Side-chain substitutions in a minibinder against an actinomycete transcriptional repressor

The starting design was a 75-residue minibinder, modelled against a transcriptional repressor from Actinomycetes (the sequence may be just one domain of it). Nothing here was measured: structures and outcomes alike were computed.

Target: MPLKEDKKIVERSTRQQSSILEALYGVDEFKSAQDIHALLSKKKLKVGLATVYRTLQKMAEKEDIDAIKSVDGETLYRHCGQNDGHHHHLICSKCGLTITVEGPAIENWTEKVAKENGFREVSHKVDIFGVCKSCKKK

Starting binder: WREVLTFTIEAYFSKNYKKNKDEIVRSLEAQLEASGLKESYADELFEAMFALLEENNITGDVYIRITIIRKRKKR

The binder's second strand ran alongside the target strand from Glu121 to Phe129, joined to it by backbone hydrogen bonds. Its second helix lay against a target helix, with binder Tyr41 and Leu45 touching target Trp109, and binder Ala48 and Leu52 touching target Ile106. Binder Leu32 also reached Trp109 from the first helix, and binder Glu44 formed a salt bridge with target Lys112.

Each step applied several substitutions to the incumbent, meaning the best design so far. They were carried forward only if the variant beat it.

1. Benchmarked against the incumbent, the p.Glu44Asp, p.Leu45Ala, p.Ile66Leu and p.Lys71Arg variant ranked about equally for predicted binding. Binder Asp44 preserved the salt bridge to target Lys112, and Ala45 still touched target Trp109. Leu66 added target Trp109 and His124 to its Ile106 contact, perhaps compensating for the smaller alanine. Arg71 traded a backbone bond with target Glu121 for a salt bridge to target Glu63.

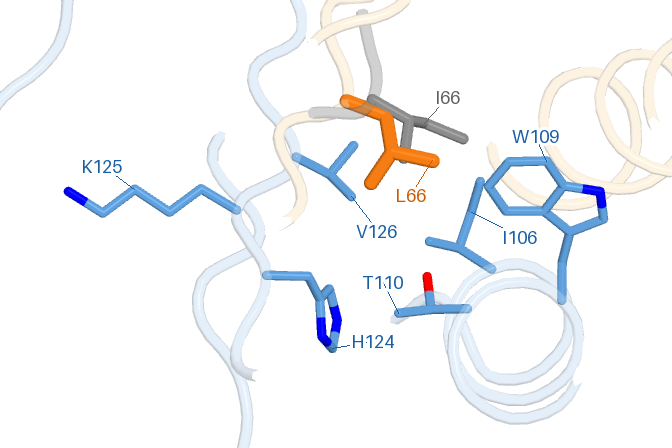
Binder p.Ile66Leu near target Ile106, Trp109 and His124, with the old side chain gray, the new one orange and target residues blue. Only one of the repeated predictions is pictured each time, with dashes for its possible hydrogen bonds; some don't hold up in repeat predictions, and the text doesn't count them.

2. Should p.Leu52His, p.Ile58Leu, p.Tyr63Met and p.Arg65Leu be made, recognition of the target was predicted to deteriorate sharply. Most contacts survived, although binder Met63 lost the tyrosine's side-chain contact with target Phe129. His52 sat against target Ile106 and Ile128 as leucine had, and a polar ring between those hydrophobic groups may have been costly.

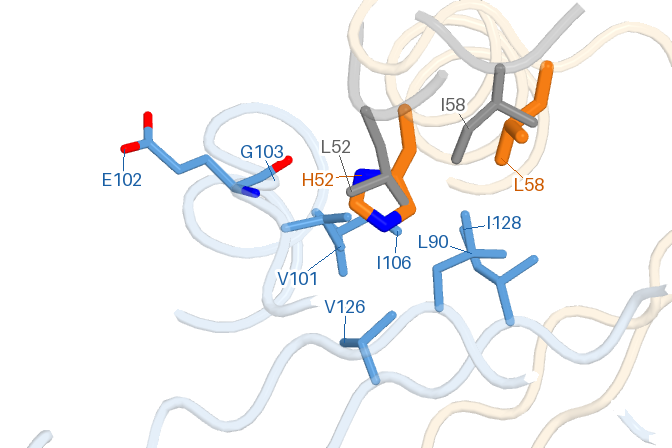
Binder p.Leu52His and p.Ile58Leu near target Leu90, Ile106 and Ile128.

3. If you made p.Asp61Pro, p.Ile69Thr, p.Lys71Arg and p.Lys74Pro in this binder, predicted binding stayed put. Both prolines fell in loops with little or no target contact. On the pairing strand, binder Thr69 and Arg71 retained the backbone bonds to target Ser123 and Glu121, which do not directly involve the side chains.

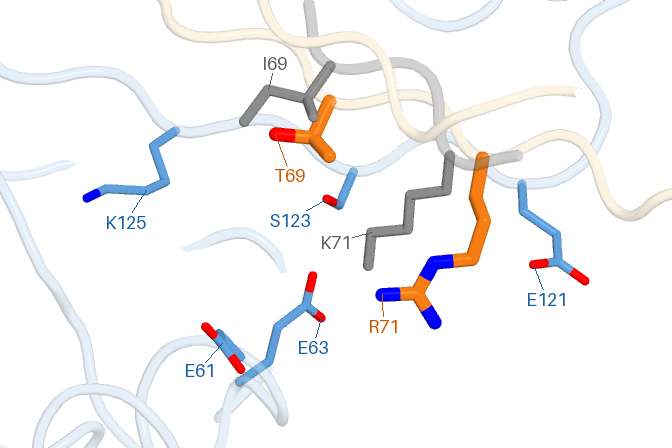
Binder p.Ile69Thr and p.Lys71Arg near target Glu121, Ser123 and Lys125.

4. With p.Lys15Pro, p.Leu45Ala, p.Ile69Thr and p.Arg75Gln, computed binding came out about equal to the incumbent's. Binder loop positions 15 and 75 stayed clear of the target, and Thr69 remained paired with target Ser123. Ala45 still met target Trp109, now joined by binder Ile9 and Ile66, suggesting that neighbours could make up for a smaller nonpolar residue.

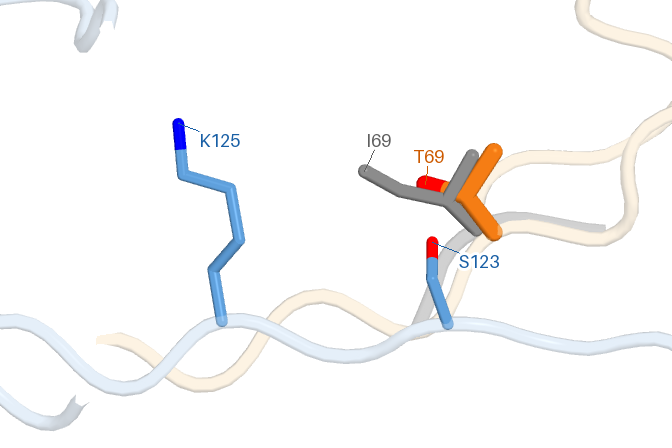
Binder p.Ile69Thr beside target Ser123 and Lys125.

5. Set against the incumbent, the p.Glu3Leu, p.Leu45Asp, p.Glu55Asp and p.Arg70Glu variant ranked far lower for predicted binding. It could not be placed reliably, so only the old contacts offered clues. Binder Leu45 had rested against target Trp109, and burying a carboxylate there seemed the likeliest problem. Shortening binder Glu55, which had touched target Pro104, could also have contributed.

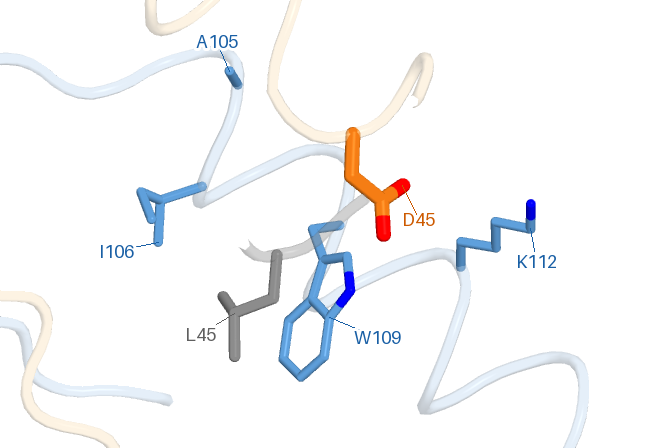
Binder p.Leu45Asp, laid onto the earlier design's pose, near target Ile106, Trp109 and Lys112.

6. Should p.Glu3His, p.Thr67His, p.Arg70Glu and p.Lys71Arg be made, recognition was expected to continue essentially unaltered. Binder His3 removed a close approach of like charges with target Glu63, while His67 and Arg71 kept their backbone bonds to target Lys125 and Glu121. Glu70 settled against target Phe119 and Val122, so it was unlikely to explain step 5 alone.

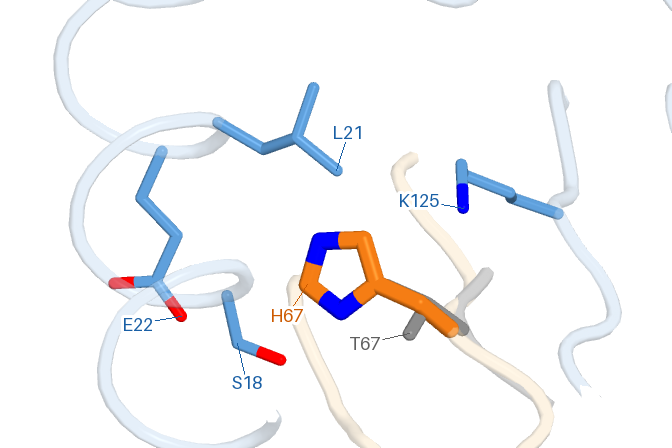
Binder p.Thr67His near target Leu21, Glu22 and Lys125, with the old binder laid onto the new pose.

7. If you made p.Glu3Met, p.Tyr63Leu, p.Ile64Val and p.Arg65Lys, modelled binding held roughly level. Binder Met3 made no lasting contact, and Val64 still reached target Ile128. Leu63 and Lys65 both maintained their backbone bonds and leaned against target Phe129, so an aromatic ring at binder position 63 appeared dispensable.

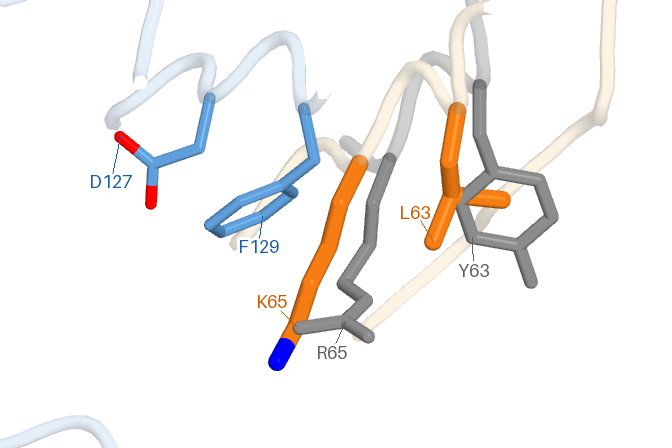
Binder p.Arg65Lys and p.Tyr63Leu beside target Asp127 and Phe129.

8. With p.Tyr41Ile, p.Leu52Trp, p.Glu55Asp and p.Arg65Tyr, predicted binding came out far weaker than the incumbent's, and no trustworthy pose emerged. Binder Tyr41 had contacted target Trp109 and Val113 and hydrogen-bonded to target Glu116 and Asn117, a combined role that isoleucine could not fill. Trp52 may also have been too bulky beside target Ile106 and Ile128.

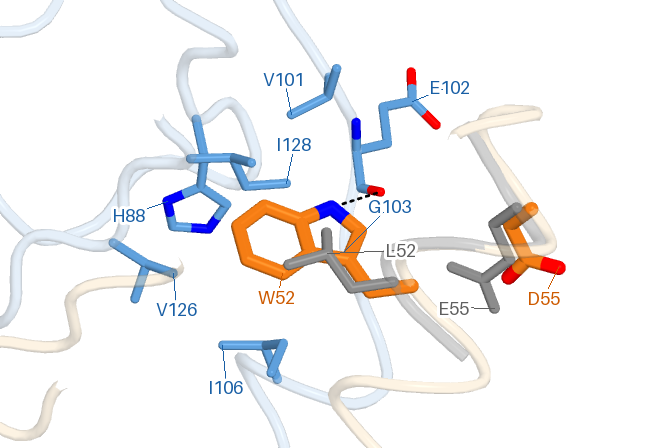
Binder p.Leu52Trp and p.Glu55Asp near target Glu102, Ile106 and Ile128.

9. Compared with the incumbent, the p.Leu32Trp, p.Ala48Asn, p.Asn56Arg and p.Ile69His variant ranked far lower for predicted binding. Its placement was uncertain. Binder Leu32 had touched target Trp109, Ala48 had fitted against target Ala105 and Ile106, and Asn56 had bonded to the backbone of target Glu102. Each became larger, making crowding a plausible cause.

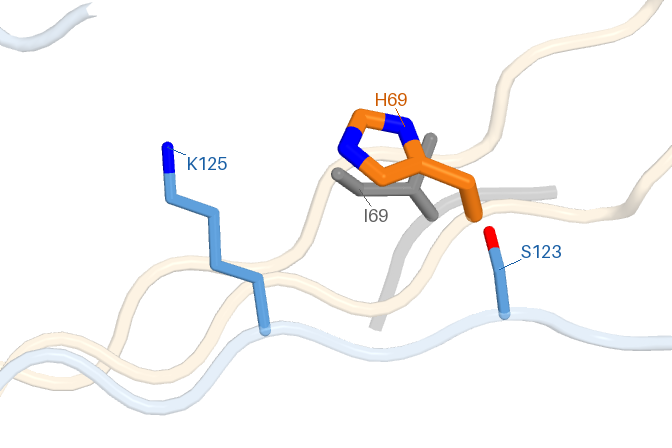
Binder p.Ile69His beside target Ser123 and Lys125.

10. Should p.Leu32His, p.Ala48Met, p.Met49Leu and p.Arg65Asn be made, recognition was predicted to deteriorate severely. Again the model found no dependable arrangement. Binder His32 brought polarity to a contact with target Trp109, Met48 demanded more room than alanine, and Asn65 lacked the long chain that had lain against target Phe129. Their effects could not be separated.

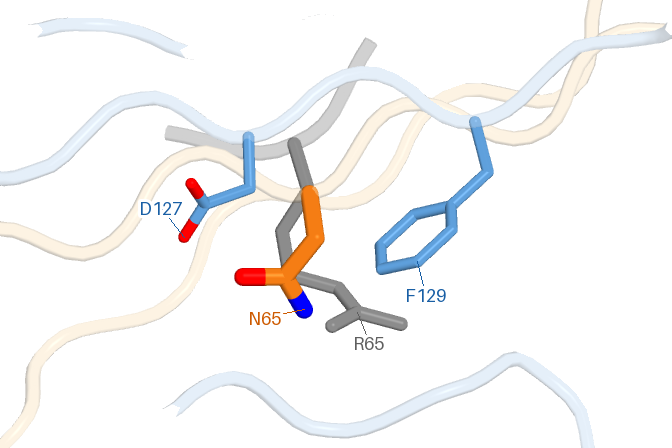
Binder p.Arg65Asn beside target Asp127 and Phe129.

11. If you made p.Leu52Gln, p.Glu55Gln, p.Tyr63Pro and p.Ile69Arg, predicted binding went down steeply. The binder shifted on the target. Its Gln52 hydrogen-bonded to target His88 but left Ile128, and Gln55 only grazed target Pro104. Backbone pairing disappeared at binder positions 63, 69 and 71. Proline has no amide hydrogen to donate, so Pro63 probably helped unzip the strand.

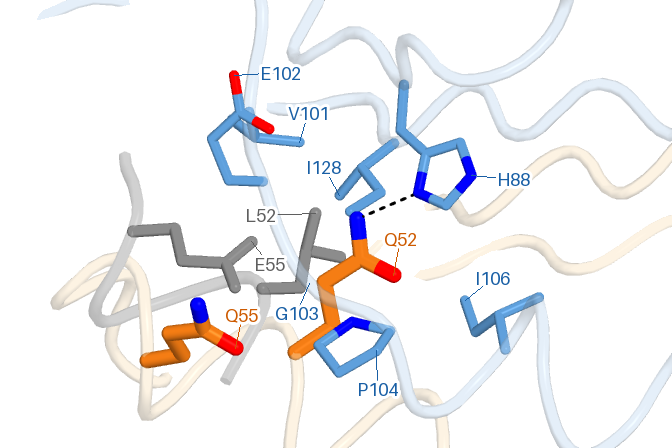
Binder p.Leu52Gln and p.Glu55Gln near target His88, Pro104 and Ile106.

12. With p.Lys38Ser, p.Glu44Asp, p.Tyr63Phe and p.Arg70Leu, modelled binding came out about the same as the incumbent's. Binder Asp44 and Phe63 preserved their predecessors' contacts. Leu70 nestled against target Ala114, Phe119 and Val122, where arginine had made only glancing contact. Meanwhile binder Ser38 and Tyr41 lost some contact with target Glu116, possibly offsetting that hydrophobic fit.

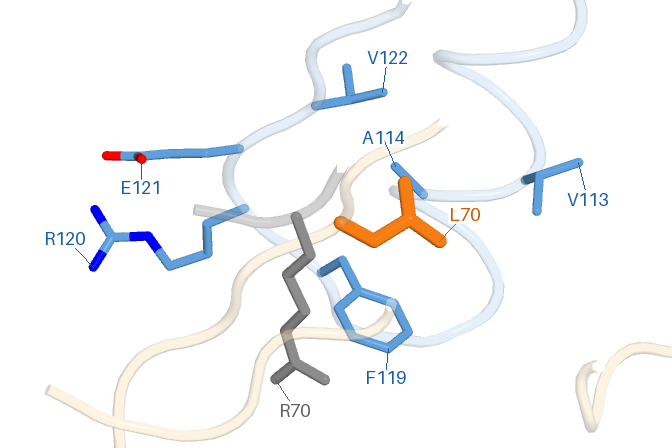
Binder p.Arg70Leu near target Ala114, Phe119 and Val122.

13. Benchmarked against the incumbent, the p.Leu32Ala, p.Leu45Gln, p.Ala48Leu and p.Ile66Asn variant ranked far lower for predicted binding. Binder Ala32 no longer reached target Trp109, polar Gln45 lay against it, and Asn66 exchanged target Ile106 for Val126. Leu48 added a Trp109 contact, but binder Tyr41 lost its backbone bond there. The tryptophan's surroundings had probably become too polar.

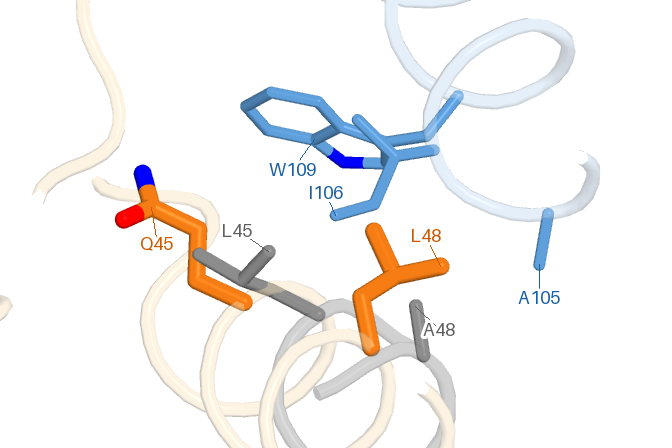
Binder p.Ala48Leu and p.Leu45Gln against target Ala105, Ile106 and Trp109.

14. Should p.Leu5Arg, p.Leu52Met, p.Ile66Leu and p.Arg70Leu be made, recognition was predicted to improve. Binder Met52, flexible and nonpolar, kept target Ile106 and Ile128 while also reaching His88, Gly103 and Val126. Leu66 moved from target Ile106 to Trp109 and His124, Leu70 met target Ala114, Phe119 and Val122, and the previously uninvolved position 5 now touched target Phe119. Both new leucines had appeared in neutral steps, which pointed toward Met52, Arg5 or the combination. All four were carried forward in the new incumbent.

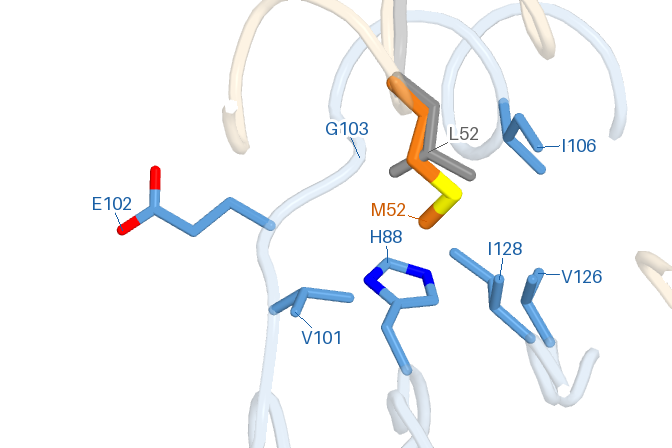
Binder p.Leu52Met among target His88, Ile106, Val126 and Ile128, with the old binder laid onto the new pose.

15. If you made p.Val4Glu, p.Ile58Phe, p.Leu66Asn and p.Ile69Val in that incumbent, predicted binding went down. Binder Glu4 stayed off the target, Phe58 still touched target Leu90, and Val69 remained paired. Asn66 hydrogen-bonded to target His124 and touched Val126 but gave up Trp109, apparently a poor trade. Binder Asn56 also lost its bond to target Glu102.

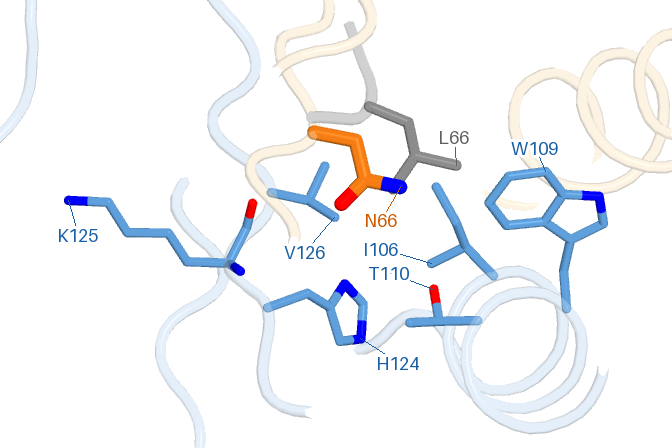
Binder p.Leu66Asn near target Trp109, His124 and Val126.

16. With p.Gln31Met, p.Glu44Leu, p.Met52Asn and p.Ile58Val, computed binding came out weaker than the incumbent's. Binder Met31 stayed outside the interface and Val58 kept target Leu90. Short, polar Asn52 retained only target Ile106 from methionine's broad pocket, and Leu44 could touch target Lys112 but not form a salt bridge. Either loss could have been responsible.

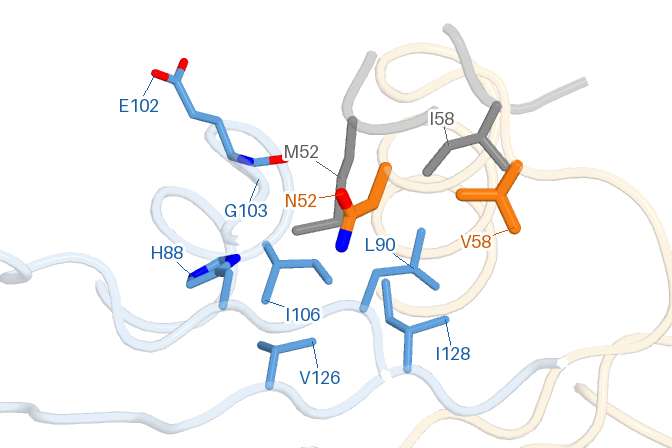
Binder p.Met52Asn and p.Ile58Val near target Leu90, Ile106 and Ile128.

17. Set against the incumbent, the p.Tyr12Arg, p.Tyr63Phe, p.Ile68Val and p.Lys71Arg variant ranked higher for predicted binding. Binder Arg12 made no lasting target contact, and Phe63 and Arg71 reproduced the old interactions. The smaller Val68 withdrew from target Trp109 and Thr110, while binder Phe7 gained contact with that tryptophan and Arg65 left target Phe129. These contacts did not clearly explain the gain. All four substitutions passed into the new incumbent.

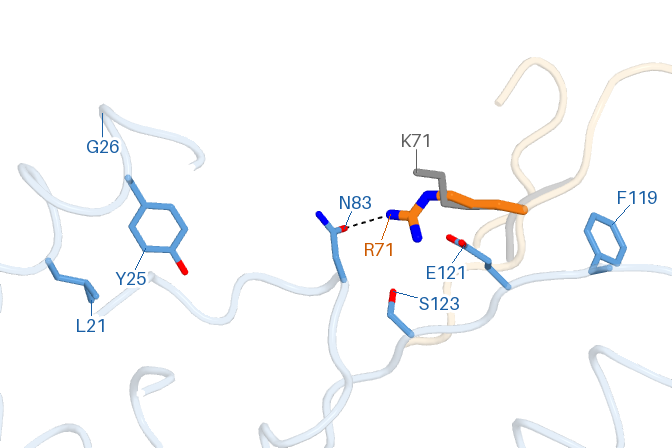
Binder p.Lys71Arg near target Tyr25, Glu121 and Ser123.

18. Should p.Leu37Met, p.Leu45Tyr, p.Asn56Gly and p.Ile69Thr be made, recognition was expected to deteriorate. Binder Gly56 gave up target Val101 and the backbone bond to Glu102, and Met37 only brushed target Val113. Tyr45 touched target Ile106 as well as Trp109, but binder Leu32 lost the tryptophan, perhaps crowded out. Thr69, tolerated earlier, stayed paired.

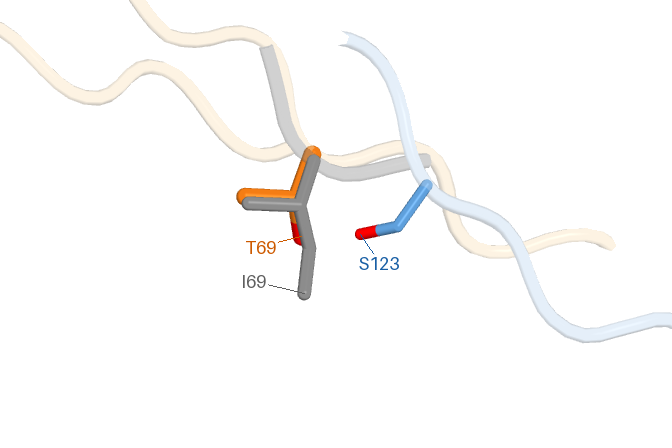
Binder p.Ile69Thr beside target Ser123, with the old binder laid onto the new pose.

19. If you made p.Glu3Asp, p.Leu32Lys, p.Glu44Gly and p.Leu66Phe, modelled binding fell. Binder Asp3 remained peripheral, and Phe66 added target Ile106 and Val126 to leucine's contacts. However, Lys32 left target Trp109, and Gly44 removed the salt bridge to target Lys112 while possibly loosening the helix. Those losses may have outweighed any benefit from the ring.

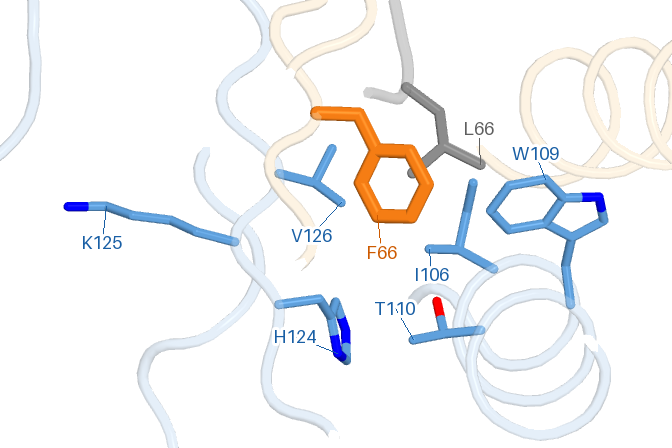
Binder p.Leu66Phe among target Ile106, Trp109, His124 and Val126.

The best design overall came from step 17. It carried p.Leu5Arg, p.Tyr12Arg, p.Leu52Met, p.Tyr63Phe, p.Ile66Leu, p.Ile68Val, p.Arg70Leu and p.Lys71Arg, and it ranked above the start for predicted binding, with a confidently modelled interface.

Final binder: WREVRTFTIEARFSKNYKKNKDEIVRSLEAQLEASGLKESYADELFEAMFAMLEENNITGDVFIRLTVILRRKKR

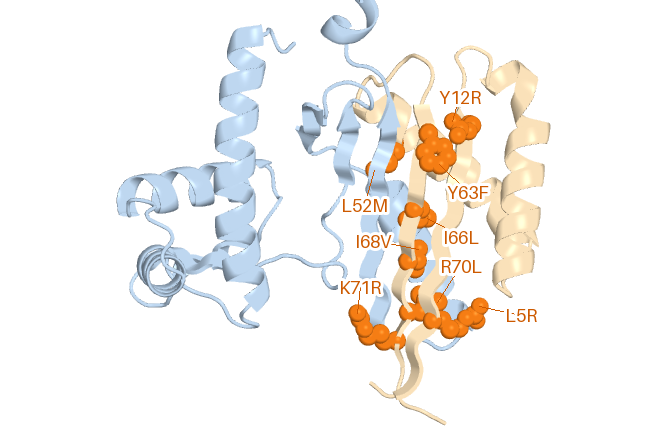
The whole final complex, with the target pale blue, the binder pale orange and side chains that differ from the start as orange spheres.

Because substitutions always came in groups, the preferences at single positions were inferences. The predictions favored an unbroken backbone pairing with target residues 120 to 129. Along that binder strand, they accepted Phe, Tyr or Leu at 63, Arg or Lys at 65, Thr or His at 67, and Ile or Thr at 69.

They also favored nonpolar side chains of the right size. Around target Trp109, that meant binder Leu32, Leu or Ala at 45, and Leu or Ile at 66, with a small Ala48 against target Ala105 and Ile106. Binder Met52 best suited the pocket by target Ile106, Val126 and Ile128, and Leu70 fitted the patch around target Phe119. At the edges, the favored designs kept binder Tyr41 for its ring and hydrogen bonds, an acid at 44 for target Lys112, and Asn56 for the backbone of target Glu102.

The predictions argued against polar or charged residues at binder positions 32, 45, 52 and 66, anything larger than alanine at 48, tryptophan at 32 or 52, and proline in the pairing strand.